# Editing a minibinder against a bacterial retroviral aspartyl protease

The target, a retroviral aspartyl protease from bacteria: MPYIPIRLLNNTRLAERVVLVDTSATVNVMPYPLGVELGFTWNDSKAIIPLGGNVRSLAIPISMTGVIGNLDPTELIFAWAGNNIPPLLLGQLNFFQEFHVCFYQNQNYFEIASK

The starting minibinder, 91 residues long: NRFRMSFEESELLPEAFEIAYREAKKEVRKKLKLDNFFLNFKDHNYKFKDGKMYLEIEAVVEKDGEVYARLRITQERDLKTGKVEIKIEFI

Structure prediction before any mutation:
Amino acid sequence: MPYIPIRLLNNTRLAERVVLVDTSATVNVMPYPLGVELGFTWNDSKAIIPLGGNVRSLAIPISMTGVIGNLDPTELIFAWAGNNIPPLLLGQLNFFQEFHVCFYQNQNYFEIASK
Amino acid sequence: NRFRMSFEESELLPEAFEIAYREAKKEVRKKLKLDNFFLNFKDHNYKFKDGKMYLEIEAVVEKDGEVYARLRITQERDLKTGKVEIKIEFI
């Protein structure tokens, strides 16, 4: 599975991370500590997104700007987990809605472009 | 614009960033005698050249809403041997 660098921005808070591009993930997912670092506050009443697998918790929808390489900054919505079990990942809602992703396996590379 | 990356290069990123994070936190604890801080990566550059991977990260040390330090983290990995050299500079 491909990993890419990503810059995440919430107001004045900025973080550079490596994110997994996961075609099987229904939503973008962010682990708890990173959301705190980006300035989000956890409130149980806002945790409405069920996370499956071994995470087994509810997540809070949070919005921020994501920047990949020199591509245009794009609004990304993450399911912010209440624990540090899930990795940082980009999934169908909303990363693959906003970007074209092409895998050229026989040439050993991939490309991402804004729609 | 397009973002392009090889699968082989992509697979090296998680460990490279983890090493940078881990070693920089150690150096901050050692040099600043600081605990319970955020080490926030602000920018990065990487390059693959002549059988080596180079990674440069700029980071800030934050605690209680204040910046205590700025760092330049440079990492070089020999792709044949897997040897990693890393340098942490306070800037």

Let's begin with the site. The binder's first strand paired its backbone with target F110 and I112, while binder R2 and R4 formed salt bridges with target E111. The following helix lay across target Y3, P5, V18 and F110. The second strand ran beside target L14 and E16 and reached E37.

Keep in mind that every structure and outcome here came from a structural model, as a plausible prediction that no experiment has checked. Each candidate was made from the best design so far, the parent sequence, and compared with it.

## The second strand and the helix

Our first candidate was L39N/F41L. Binder L39 only grazed target E37, while F41 rested against target E16 and shared a backbone hydrogen bond with it.

Predicted affinity was lower, so the parent sequence stayed. N39 had no lasting contact, and L41 still touched E16 but without the hydrogen bond. Weaker strand pairing may explain the loss, and either edit could have caused it.

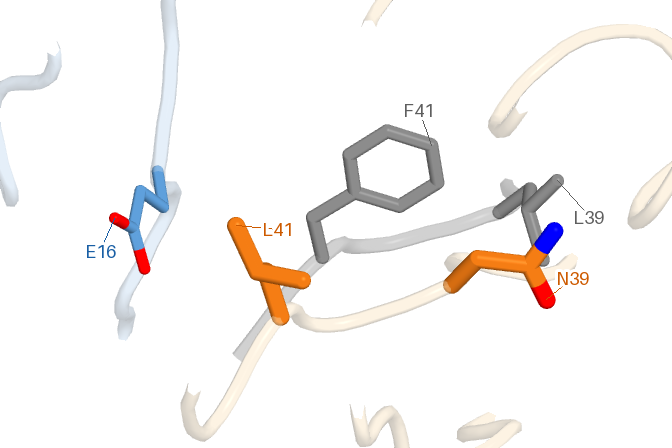
F41L and L39N near target E16, with old side chains in gray, new ones in orange and target residues in blue. Only one of the repeated predictions is pictured each time, with dashes for its possible hydrogen bonds; a bond that most other predictions lack is treated as absent in the text.

Next came F38Y/K42E. Binder F38 lay against target E37, and K42 touched target L14 and hydrogen-bonded to its backbone.

Predicted affinity hardly moved, and neither edit was kept. Both new side chains touched the same partners as before. The bond to L14 disappeared while binder Y46 reached target P5, so small changes may have balanced out.

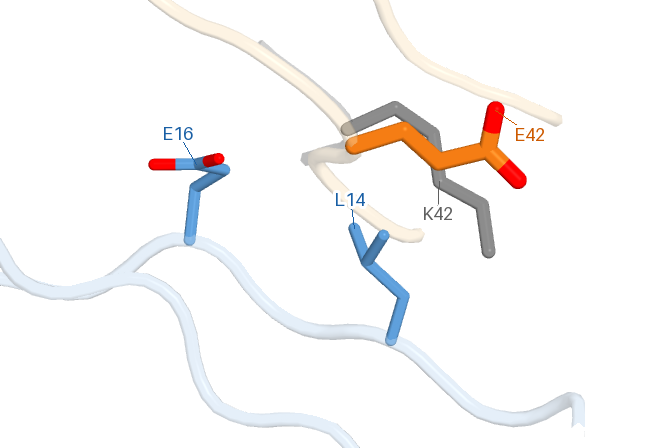
K42E beside target L14 and E16.

On the helix, S10V/F17V replaced a serine that hydrogen-bonded to the backbone of target Y3 and touched F110, along with a phenylalanine resting on target V18.

The result was a large predicted loss, and the pair was dropped. The binder could not be placed reliably, leaving no contacts to inspect. Valine lacks serine's hydroxyl, covers less surface than phenylalanine and suits helices poorly, so both edits were suspects.

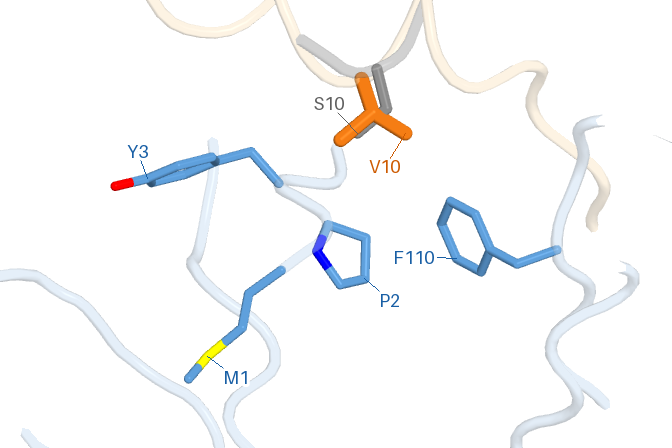
S10V among target M1, P2, Y3 and F110.

S10W/E11Y changed that serine and its neighbor, binder E11, both of which contacted target Y3.

This candidate was expected to be a much weaker binder and was set aside. Its position on the target was uncertain. Perhaps the aromatic rings crowded the start of the target chain, where serine had fitted closely.

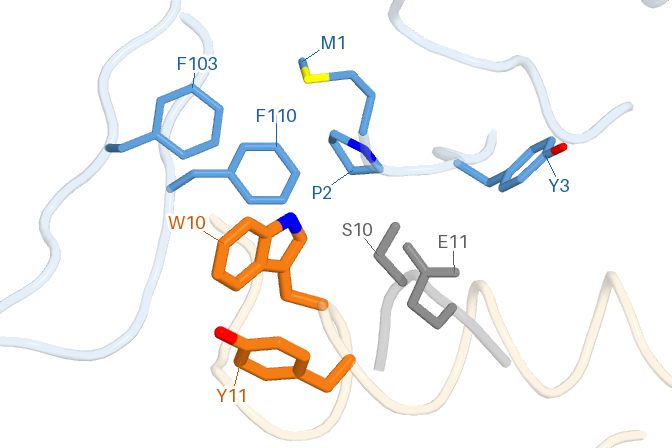
S10W and E11Y with target M1, P2, Y3, F103 and F110.

Back on the second strand, consider N40Q/H44R. Binder N40 had only glancing contact with target L14 and E37, while H44 touched target P5 and hydrogen-bonded to E16.

Predicted affinity was higher, and this became the parent sequence. Q40 settled against E37, and R44 formed a salt bridge with E16 while still touching P5. Binder F17 also reached target R17, and binder Y46 met P5. Longer reach and a complementary charge plausibly helped, although the two edits were not separated.

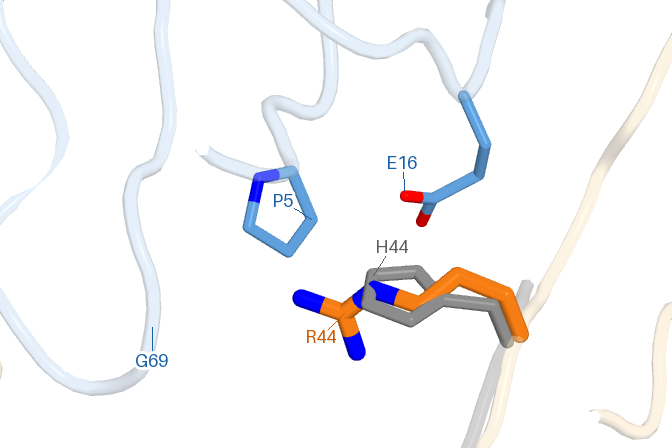
H44R near target P5, E16 and G69.

F17M/F41Y then exchanged two phenylalanines. Binder F17 lay across target R17 and V18, and F41 paired with target E16.

Predicted affinity fell sharply, and both phenylalanines stayed. M17 retained only V18, whereas Y41 preserved the contacts with E16. Contacts with target I4, P5 and A113 were also lost elsewhere, suggesting that the pair disturbed how the binder sat.

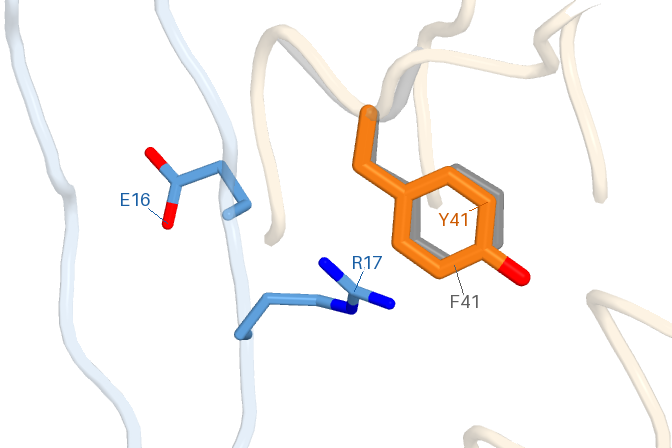
F41Y beside target E16 and R17.

What about E8R/R44Q? In the parent sequence, binder E8 hydrogen-bonded to target N108, and R44 touched target P5 and paired its charge with E16.

This brought a predicted loss and was not carried forward. R8 only brushed N108. Q44 stayed against E16 but gave up P5 and the salt bridge. That fitted a preference for positive charge at binder position 44, though the loosened N108 contact may also have mattered.

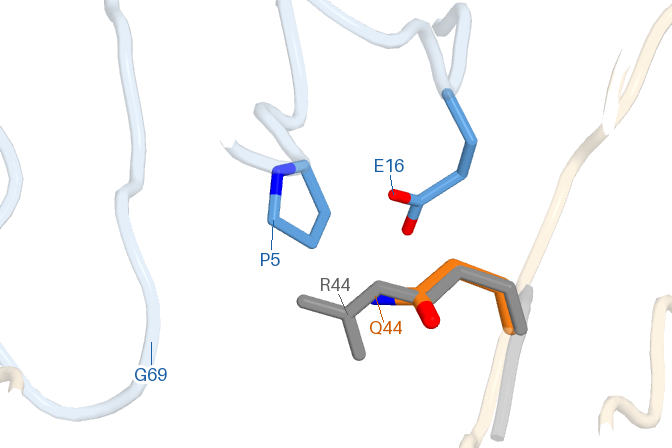
R44Q with target P5, E16 and G69.

F38M was a single edit, replacing a binder ring that by then rested on target V36.

The candidate was expected to be a stronger binder, and it became the parent sequence. M38 lay against target E37 instead. Here we can credit one edit. Methionine's flexible chain may have fitted this helical surface better than a rigid ring, consistent with the lack of predicted gain in the earlier tyrosine candidate.

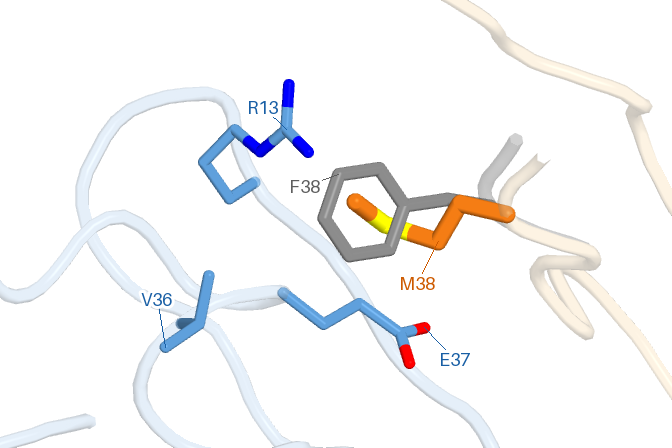
F38M near target R13, V36 and E37.

## Around target Y3, F110 and E37

S10Y/L39R altered binder S10, bonded to the backbone of target Y3, and L39, at the fringe of target E37.

Predicted affinity was far lower, and the edits were discarded. No trustworthy arrangement of the complex emerged. Tyrosine has a hydroxyl, but carries it at the far end of a ring, probably too far out to stand in for serine's. An effect of R39 could not be excluded.

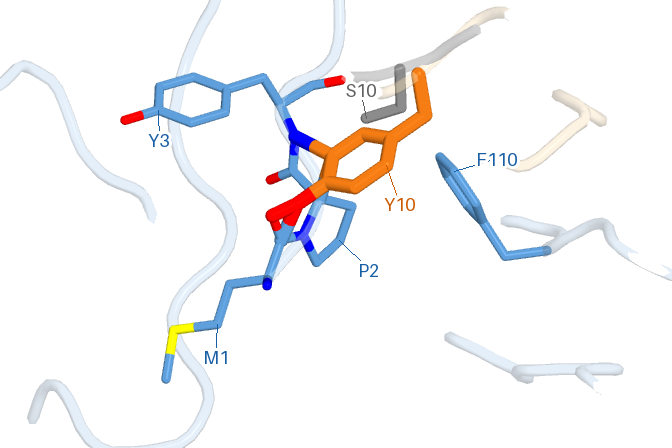
S10Y among target M1, P2, Y3 and F110.

In S10M/Q40Y, the serine beside target Y3 and F110 changed together with the glutamine on target E37.

A large predicted loss left the parent sequence in place, and the binding geometry was again unresolved. Branched, aromatic and flexible replacements for S10 had now fared alike. Each came with another edit, but the pattern suggested a tight space suited to a small hydrogen-bond donor.

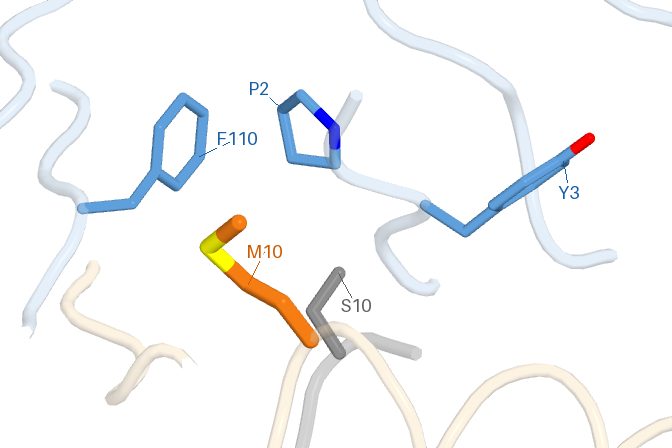
S10M beside target P2, Y3 and F110.

M5H/F41M involved both strands. Binder M5 and F41 lay against target F110 and E16, respectively, each with a backbone hydrogen bond.

This one was expected to be a far weaker binder and was not kept. Both backbone bonds survived, but M41 no longer nestled against E16, and binder L13 lost target I4 and P5. New hydrogen bonds to target N108 and M1 apparently did not compensate. Either removing the ring at 41 or putting polar histidine beside F110 could have hurt.

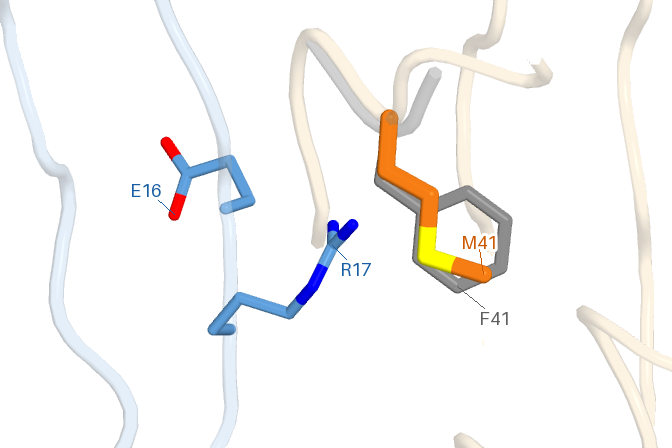
F41M next to target E16 and R17.

Now take L13F/Q40H. Binder L13 touched the hydrophobic target residues I4, P5 and V18, and Q40 touched target E37.

There was no clear predicted gain or loss, so the parent sequence stood. F13 kept P5 and V18, and H40 added a hydrogen bond to E37. However, binder M38 left E37, and binder E62 lost a salt bridge with target R13, possibly cancelling any benefit.

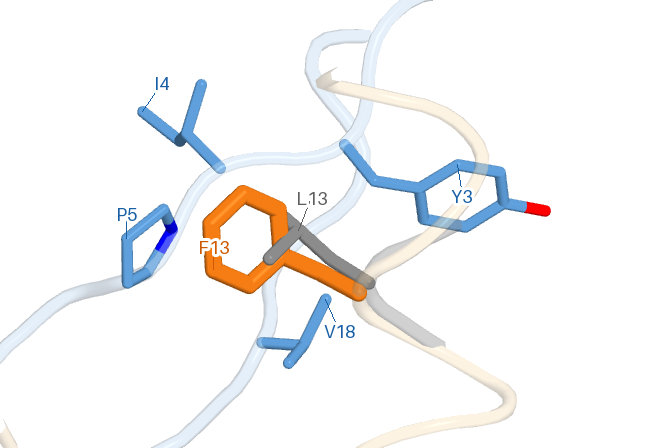
L13F with target Y3, I4, P5 and V18.

## Around target I4, P5 and V18

F3L/P14K combined a first-strand edit with a helix edit. Binder F3 contacted target I4, I68, G69, L71 and I112, while P14 sat against target Y3 and V18.

A predicted gain made this the parent sequence. L3 kept the backbone bond to I112 but otherwise touched only I4, and K14 retained proline's partners. Binder S10 and E11 gained hydrogen bonds to the backbone of target M1, although binder E8 lost its bond to target N108, and L13 lost I4 and V18. Replacing proline may have let the helix settle more favorably, but the leucine could also have contributed.

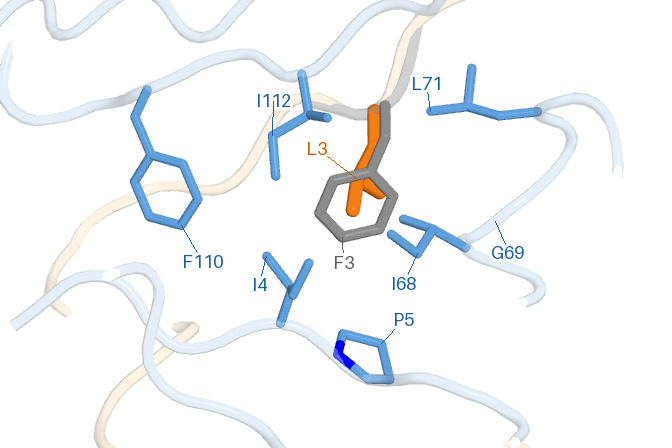
F3L among target I4, P5, I68, G69, L71, F110 and I112.

E11A shortened a binder side chain that touched target Y3 and hydrogen-bonded to the M1 backbone.

Predicted affinity was essentially unchanged, and E11 stayed. Alanine lost the bond and only skimmed Y3. Those contacts seemed to be worth little, perhaps because water could compete for them.

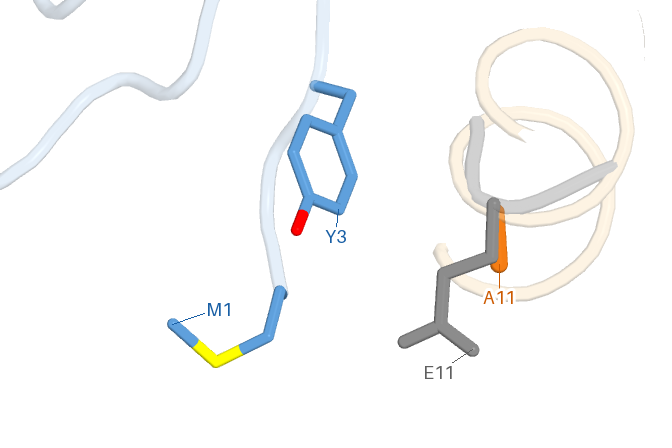
E11A beside target M1 and Y3.

With L13I/R44L, both original binder residues touched target P5, and R44 also held the salt bridge to target E16.

The predicted loss was large, and the candidate was dropped. I13 made only faint contact with target P5 and V18. L44 touched E16 without a charge to offer it and lost P5, while binder F41 no longer lay against E16. Losing the charge pair and the nearby packing together probably accounted for the result.

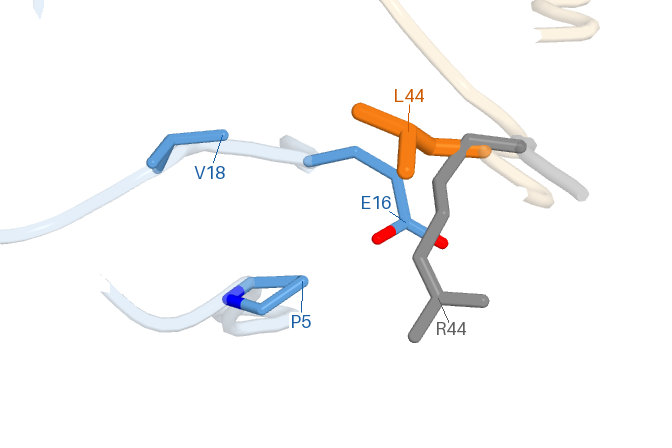
R44L near target P5, E16 and V18.

L3K/K42V replaced binder L3, which touched target I4 and paired with I112, and K42, which hydrogen-bonded to the backbone of target L14.

The candidate was expected to bind about as well as the parent sequence, which was retained. K3 kept the strand pairing and touched target I4, I68 and L71, presumably through its hydrocarbon stem. V42 touched L14 without the hydrogen bond, and binder R44 lost target P5, so the changes may have offset each other.

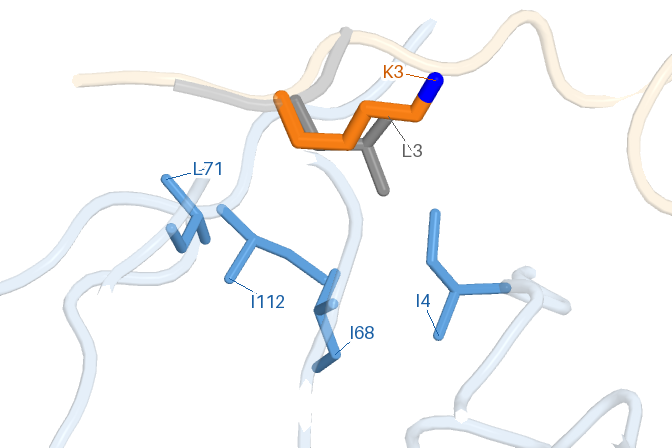
L3K with target I4, I68, L71 and I112.

## The whole interface

The best design overall carried F3L/P14K/F38M/N40Q/H44R. It was expected to be a much stronger binder than the starting design, and its interface was modelled with confidence.

Its sequence: NRLRMSFEESELLKEAFEIAYREAKKEVRKKLKLDNFMLQFKDRNYKFKDGKMYLEIEAVVEKDGEVYARLRITQERDLKTGKVEIKIEFI

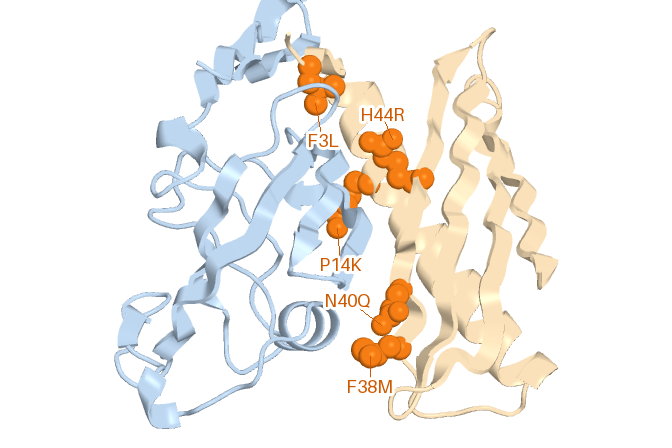
The final complex, with the target in pale blue, the binder in pale orange and side chains that differ from the start as orange spheres.

So what does this target want? The predictions favor backbone pairing on both sides of the site: binder positions 3, 5 and 7 with target I112, F110 and N108, and binder position 41 with target E16. Binder F7 supplied broad aromatic contact, and R2, R4 and D43 supplied salt bridges, though none of these four was edited.

In the binder's helix, they favor a small serine at 10, phenylalanine at 17, and lysine over proline at 14, at least alongside leucine at 3. Along the second strand, they favor flexible methionine at 38 and a polar residue such as glutamine at 40 facing target E37, then phenylalanine at 41 and positively charged arginine at 44 facing target E16. Binder positions 3, 11 and 42 appeared more tolerant.

The predictions argue against enlarging binder S10, replacing F17 or F41, or removing the charge at 44. Those cautions all came from paired edits, and only F38M produced a predicted gain on its own.